# Mutating a minibinder against a streptococcal DUF1398 protein

The target was a DUF1398 domain-containing protein from Streptococcus.

Target sequence: MFTLENINRGHEQFTGPDFPKLIAYFKELGMVENRVNIQSGLVTYRSTTGQLLEKTGYQVTGLVADKVNRDQFLASLRHHQAGQTDFPTFCQETAEAGIYQWVIDLEAMTCSYVDKTGEPVFVEIIPSVDK

Starting binder sequence: SAEARIRRVMRRLRRAVAEAKATEDKDKIVRIYREIRNLSIEAQQILVDDKALLREVLKEFRAALEYLGRRLGPEGLFKIFFSGGQ

The two are predicted to dock like this:
């Protein structure tokens, strides 16, 4: 049930406009956290029982910027959520704005975009999906 | 002051929710949802140095956004996340 195969199926089925459905699907799998580190490419998933799954995702070219540019990041996020950029482009733009990783907390239903020090630059509230 | 600024943001939030409750026009509710999301950005800027208060304030934003999301349903939420930058 909580496996990379099932998680990858979720990503294939729920793209773009279906992001809230993807989160609901992950929660049904027993996921409590998904971390994406764009400097290293490490993607981790953690379950309610403490199981940890890892895979390699997209790794940006170069290093994440030391200086945070919040306005630049928010513009890039808006652009990506509007379907204007692909995932590699979004990752490159967020790294240039000083974002090091983001953390989806499925208990809090938030996505926190954090800098190299672990400080949140922006916390996006994930609304519940009605069936 | 930061306190005065956050109080104005929270008054605006509560007014926006009241406006959403007073209408059945889904396009208006979409616009109000976007306004509330922008207010949450302002709150995060104002409270950058007060994480505890920010967490409390964001609970009220969550309640508002979940309410409007229920009013909009999946179809209306699609408009919010995928209607482009205009």
């Amino acid at each position: 049930m909580f496996t990379l195969e099932n998680i990858n199926r979720g990503h294939e089925q729920f793209t773009g406009p279906d992001f809230p459905k993807l989160i609901a699907y992950f929660k049904e799998l027993g996921m409590v956290e998904n971390r994406v580190n764009i400097q290293s490419g490490l993607v981790t998933y953690r379950s309610t029982t403490g199981q940890l799954l890892e895979k390699t995702g997209y790794q940006v070219t170069g290093l994440v910027a030391d200086k945070v540019n919040r306005d630049q990041f928010l513009a890039s996020l808006r652009h990506h959520q509007a379907g204007q950029t692909d995932f590699p482009t979004f990752c490159q733009e967020t790294a240039e704005a000083g974002i090091y990783q983001w953390v989806i907390d499925l208990e809090a239903m938030t996505c926190s975009y954090v800098d190299k020090t672990g400080e949140p630059v922006f916390v996006e509230i994930i609304p519940s999906v009605d069936k | 002051s930061a306190e005065a600024r956050i109080r104005r943001v929270m008054r605006r939030l509560r007014r926006a929710v009241a406006e959403a409750k007073a209408t059945e026009d889904k396009d208006k509710i979409v616009r109000i949802y976007r306004e509330i999301r922008n207010l949450s950005i302002e709150a995060q800027q104002i409270l950058v140095d007060d994480k505890a208060l920010l967490r409390e304030v964001l609970k009220e934003f969550r309640a508002a956004l979940e309410y409007l999301g229920r009013r909009l349903g999946p179809e209306g939420l699609f408009k919010i996340f995928f209607s482009g930058g205009q």

All structures and mutation effects described here were computed, and none was measured in an experiment.

Design 1. The starting binder served as the first template, and G85E placed a glutamate in its C-terminal loop, where the glycine had no lasting contact with the target. In terms of predicted binding, the mutation was neither a gain nor a loss. E85 found no stable partner either, which probably explains why the added charge mattered so little. The template kept G85.

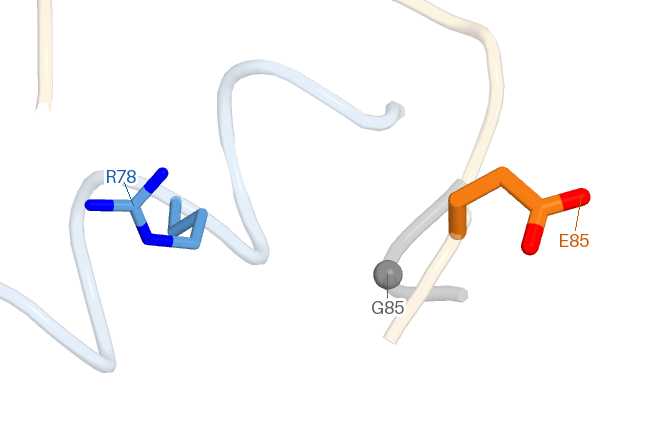
G85E near target R78, with the old residue in gray, the new one in orange and the target in blue. Throughout, dashed lines are the polar contacts of just the one model drawn; the text follows the consensus of the predictions, so the two can differ.

Design 2. F81K replaced a phenylalanine in the same loop, which had rested against target P127, with lysine. The variant was predicted to be a far better binder than the template. The binder shifted on the target, and K81 lay against target H80, Q81 and G83. On binder helix 2, I41 picked up target R78 and Q45 picked up target L74, while R37 traded its hydrogen bond to target Q81 for packing and lost its salt bridge to target E124. A long, flexible side chain may suit this polar patch, though some of the gain could have come from the wider rearrangement. This design became the template.

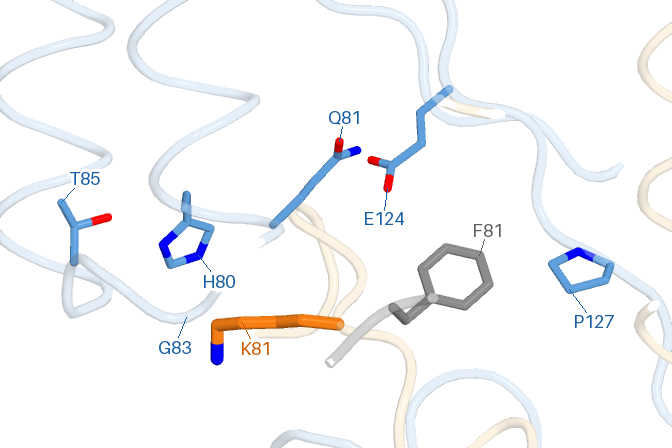
F81K with target H80, Q81, G83, T85, E124 and P127.

Design 3. Y33V put a small, branched valine in helix 2, in place of a tyrosine that only grazed target P127. The computed outcome was strongly negative for binding. The binder could no longer be placed reliably on the target, which the loss of so light a contact does not explain. The tyrosine may have supported the binder's own fold, and valine is also a poor helix former. Y33 stayed.

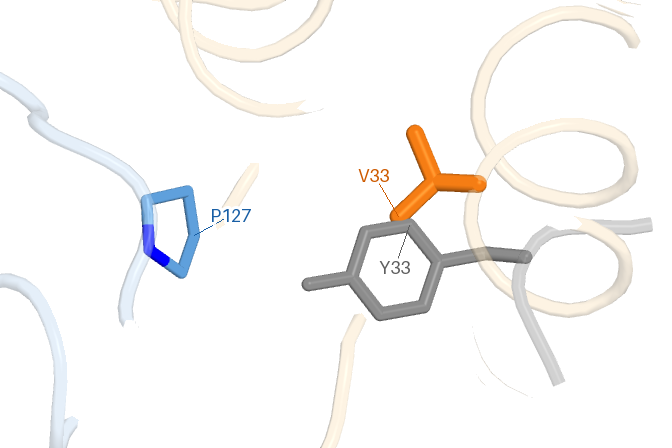
Y33V beside target P127.

Design 4. Q44Y swapped in tyrosine for a helix 2 glutamine that lay against target F122 and hydrogen-bonded to the backbone of target V123. With this mutation, modelled binding was worse. Y44 kept both interactions and added packing against V123, but binder S83 lost a backbone hydrogen bond to target E124. Making room for the ring may have disturbed the fit elsewhere, and the mutation was dropped.

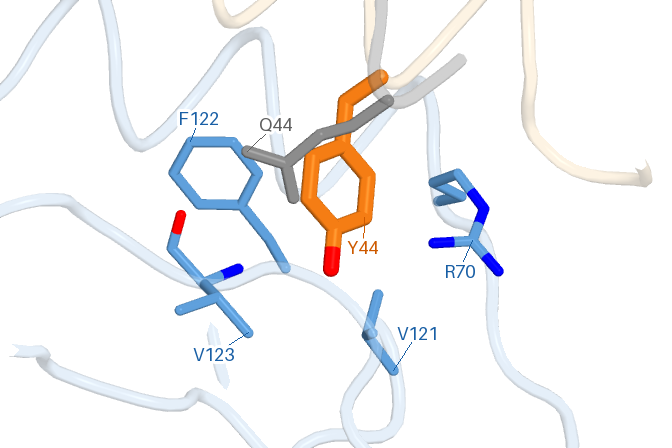
Q44Y with target R70, V121, F122 and V123.

Design 5. L65F exchanged a helix 3 leucine, which touched target I125, for phenylalanine. This binder was predicted to outperform the template. F65 had the same partner, so the likely gain was a snugger fit, with the larger ring covering more of the nonpolar isoleucine. L65F joined F81K in the template.

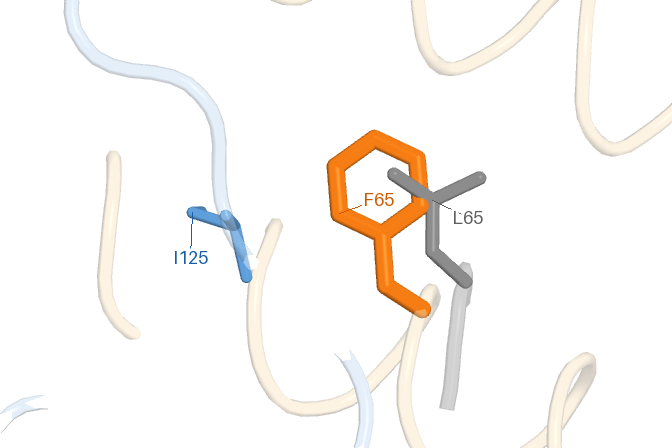
L65F next to target I125.

Design 6. K81N turned the binder's loop lysine, then in contact with target H80 and Q81, into a shorter, neutral asparagine. The predicted verdict on binding was unfavorable. N81 touched target P17 and Q81 and hydrogen-bonded to the latter's backbone, but it no longer reached H80, and binder S83 came away from target F90. The new hydrogen bond apparently could not make up for the lysine's reach or charge, so K81 remained.

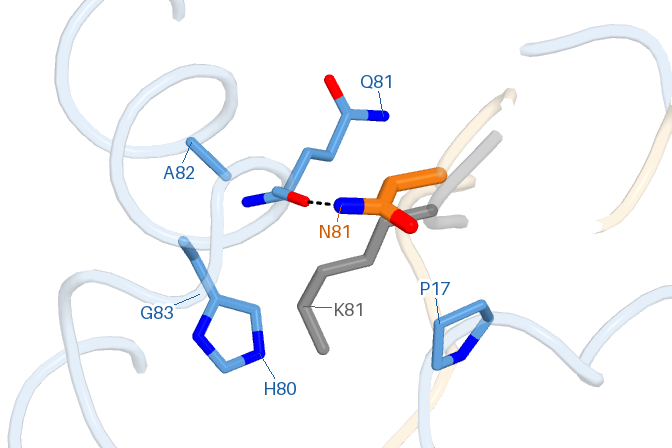
K81N with target P17, H80, Q81, A82 and G83.

Design 7. L58D introduced aspartate at a helix 3 leucine that just brushed target I125. For predicted binding, this was a step backward from the template. D58 brushed I125 too, but binder K51 lost its salt bridge to target E119, and the backbone of binder G84 lost a hydrogen bond to target Y113. A charge beside a nonpolar patch may have unsettled how the binder sat. The template kept L58.

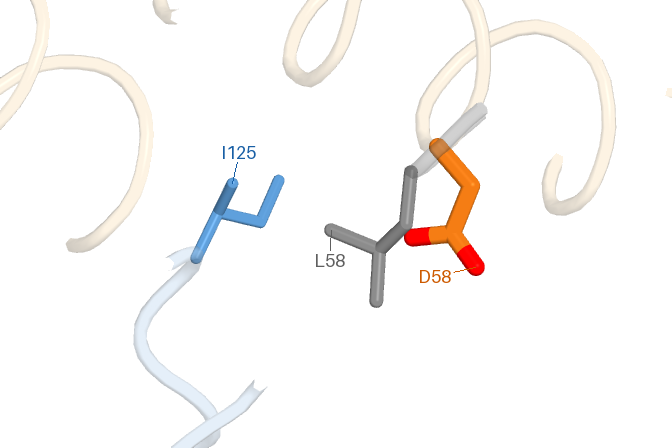
L58D near target I125.

Design 8. S40M lengthened a helix 2 serine, which had no consistent partner on the target, to methionine. The variant was predicted to be about as good a binder as the template. M40 did reach target I125, but the extra contact may have been worth no more than the cost of pinning down a flexible side chain. The mutation was not carried forward.

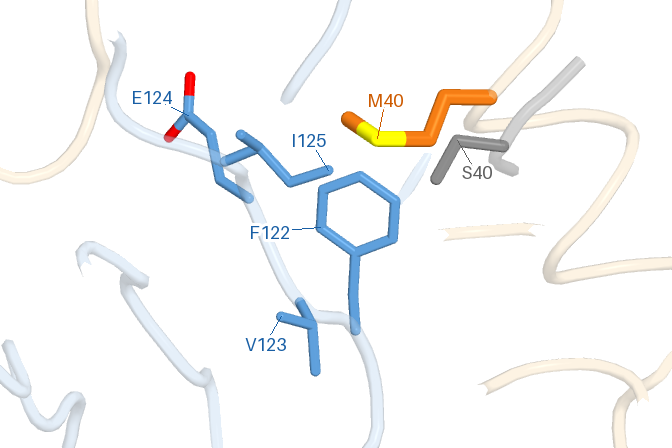
S40M alongside target F122, V123, E124 and I125.

Design 9. K81D reversed the charge of the binder lysine that lay against target H80 and Q81. Compared with the template, the computed result was negative for binding. D81 held on to target Q81 alone. Binder S83 moved from target F90 to target Q81, and binder G84 lost its backbone hydrogen bond to target Y113. Since neutral asparagine and acidic aspartate both lost H80 and both fell short, side-chain length was a plausible common cause. K81 was retained.

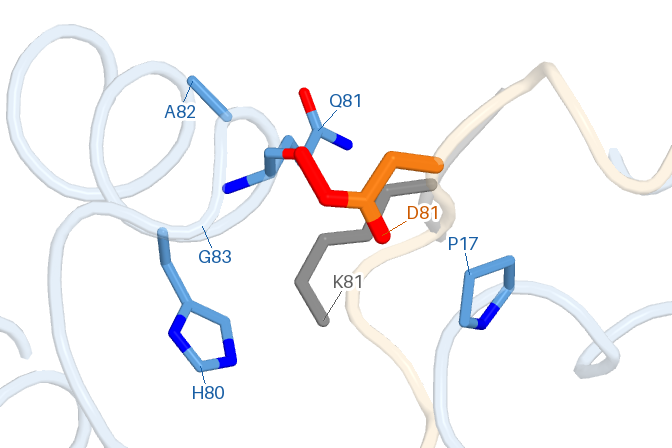
K81D with target P17, H80, Q81, A82 and G83.

Design 10. E66R put arginine in place of a helix 3 glutamate that sat against target P127 and S128 and hydrogen-bonded to both the backbone and the side chain of S128. Under this mutation, predicted binding was far worse. R66 only skimmed S128. Binder R62 also lost its hydrogen bonds to the backbone of target M109 and I126, and binder Q45 lost one to target D71. Glutamate accepts hydrogen bonds whereas arginine donates them, so the swap probably removed an anchor that held other contacts in register. E66 stayed.

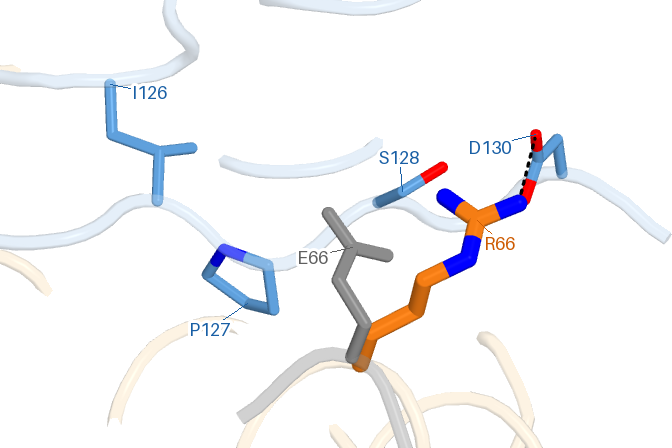
E66R with target I126, P127, S128 and D130.

Design 11. S83A removed the hydroxyl from a binder loop serine that touched target F90. In the prediction, this binder performed like the template. A83 still touched F90, suggesting that a small side chain was enough and the hydroxyl added little. The template was left as it was.

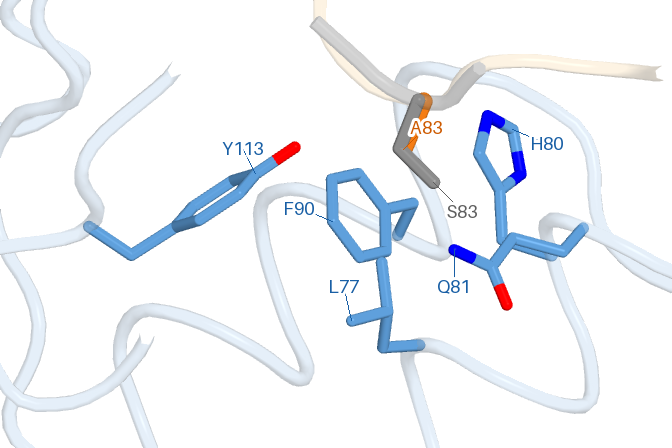
S83A among target L77, H80, Q81, F90 and Y113.

Design 12. I41N placed a polar asparagine in helix 2, where isoleucine had nestled among target L74, R78 and F122. The computed verdict on binding was unfavorable. N41 kept only F122, while binder K81 lost target H80 and binder S83 lost target F90. Leucine, phenylalanine and the stem of an arginine offer a largely greasy surface, which an amide probably matched poorly. I41 was kept.

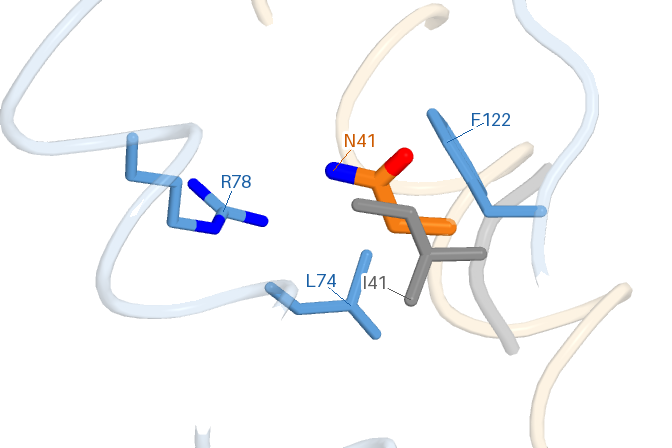
I41N with target L74, R78 and F122.

Design 13. F82K substituted lysine for the binder loop phenylalanine that pressed against target F19, P20 and P127. In terms of predicted binding, it was a large step backward. No trustworthy arrangement of the complex emerged, so the lysine's contacts could not be read. Aromatic rings stack well on prolines and on other rings, and a charged chain was probably a poor stand-in. The template kept F82.

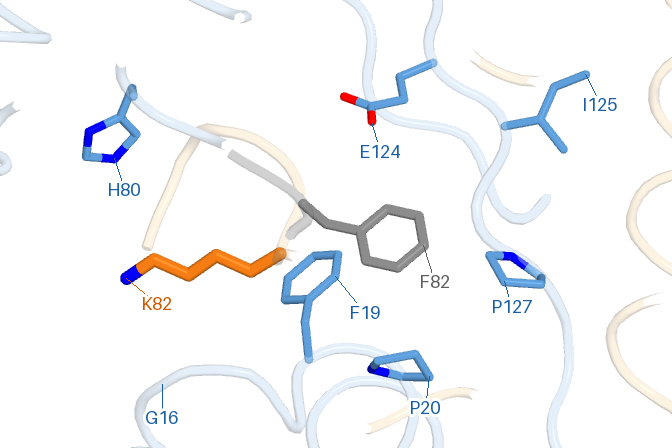
F82K with nearby target residues, including F19, P20, E124 and P127.

Design 14. F82R changed the same phenylalanine, with its contacts to target F19, P20 and P127, to arginine, which has a flat, charged tip. The variant was predicted to be a far worse binder than the template. Again the binder's position on the target was uncertain. Together, the two mutations suggested that this site called for nonpolar bulk and that a flat group alone was not enough. F82 remained.

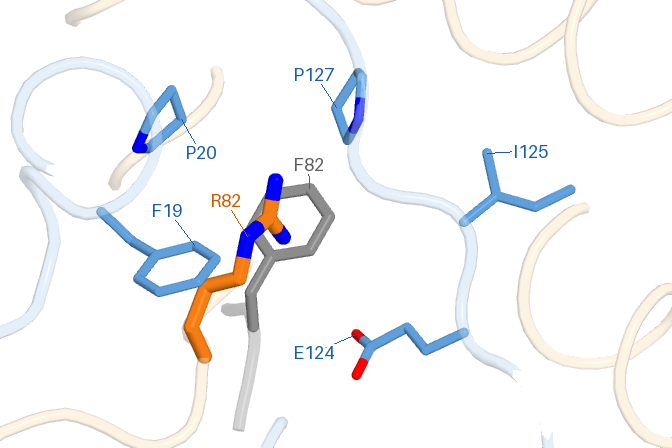
F82R with target F19, P20, E124, I125 and P127.

Design 15. E42D trimmed one carbon from a helix 2 glutamate that made no persistent contact with the target. The computed outcome was positive for binding. D42 formed a salt bridge with target R78. The charge was unchanged, so the likely reason was geometry, with the shorter, less mobile side chain holding its carboxylate where the arginine could meet it. E42D was added to the template.

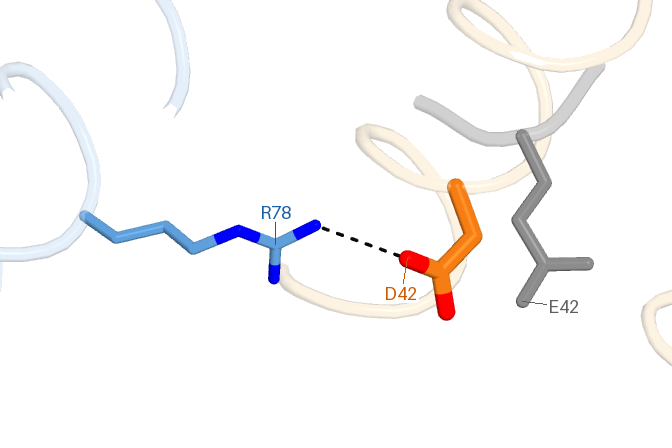
E42D beside target R78.

Design 16. F65K put lysine in place of the helix 3 phenylalanine that rested on target I125. With this mutation, binding was expected to be far worse. K65 still touched I125 and even made a salt bridge with target E124, so the contacts alone did not explain the drop. Leucine and phenylalanine are both nonpolar, and partly burying a charge in their place probably cost more than the salt bridge returned. F65 stayed.

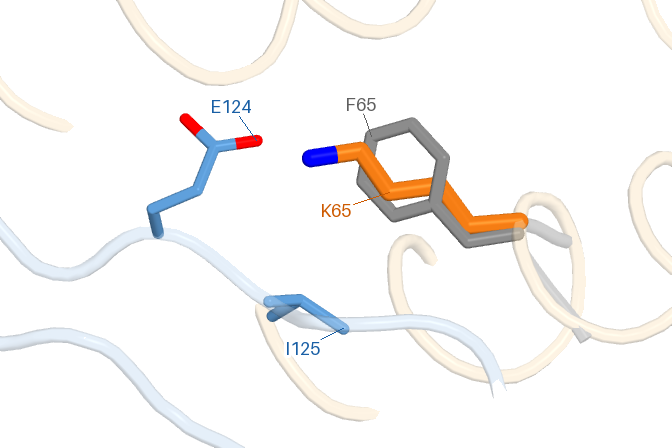
F65K with target E124 and I125.

Design 17. R37M brought methionine into helix 2, replacing an arginine that lay against target Q81 and hydrogen-bonded to it. The resulting binder outperformed the template in the prediction. M37 kept the packing without the hydrogen bond. In the binder's loop, the backbones of S83 and G84 gained hydrogen bonds to target Y113 and E124, respectively, while S83 left target F90 and G84 lost its bond to target W102. Methionine may have offered similar reach without a charge to strip of water, letting the loop settle differently. This design became the template.

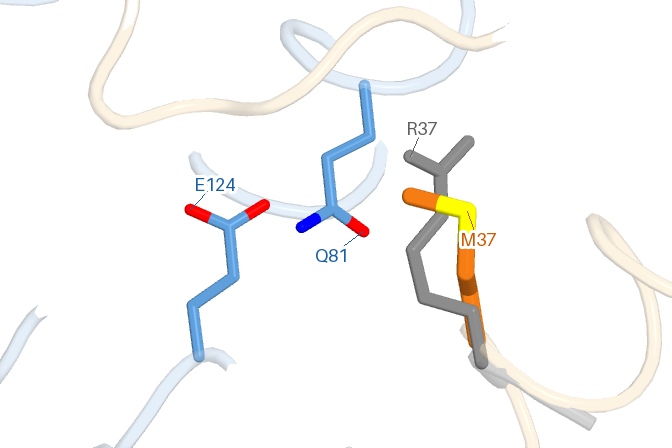
R37M with target Q81 and E124.

Design 18. M37D changed that methionine, in contact with target Q81, to aspartate. The modelled verdict on binding was unfavorable. D37 scarcely reached target Q81, and binder K81 lost target G83, although binder S83 regained target F90. Aspartate was probably too short, and its charge may have been unwelcome near target E124. The template kept M37.

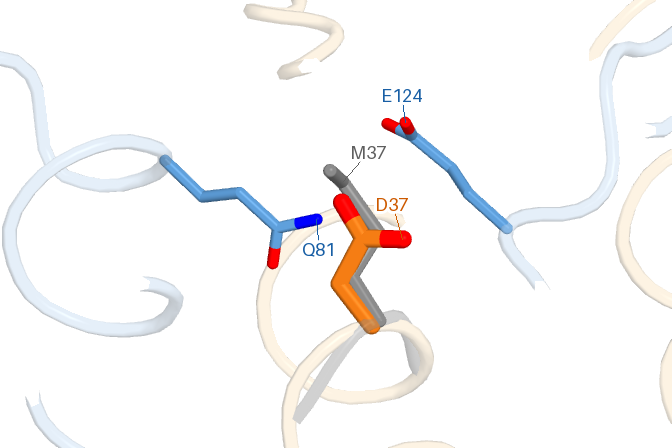
M37D with target Q81 and E124.

The best variant overall was design 17, which carried R37M, E42D, L65F and F81K. It was predicted to bind far better than the starting binder, and its interface was modelled with confidence.

Final binder sequence: SAEARIRRVMRRLRRAVAEAKATEDKDKIVRIYREIMNLSIDAQQILVDDKALLREVLKEFRAAFEYLGRRLGPEGLFKIKFSGGQ

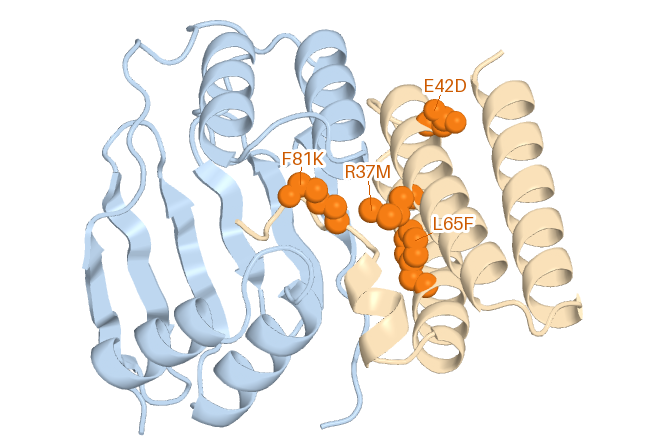
The final complex, with the target in pale blue, the binder in pale orange and the side chains that differ from the start as orange spheres.

Against this target, the predictions favored an interface carried mainly by two binder helices and the C-terminal loop. On helix 2, they preferred a long, uncharged M37 against target Q81, a nonpolar I41 among target L74, L77, R78 and F122, and a short, acidic D42 paired with target R78. Glutamine suited binder position 44 better than tyrosine did. On helix 3, they favored an aromatic F65 on target I125 and a hydrogen-bond acceptor, E66, at target S128. Binder Q45, K51 and R62 added polar contacts, though none was mutated to test its worth. In the loop, the preferred pair was a long K81 along target H80, Q81 and G83 and an aromatic F82 against target F19, P20 and P127.

The predictions disfavored positive charge at binder positions 65, 66 and 82, and short polar or acidic side chains at 37, 41 and 81. They also argued for keeping Y33 and L58, however lightly those residues touched the target, while the mutations tried at 40, 83 and 85 made little difference. An added contact did not by itself raise predicted binding, and the favored side chains appeared to be those whose length and polarity matched the surface they faced.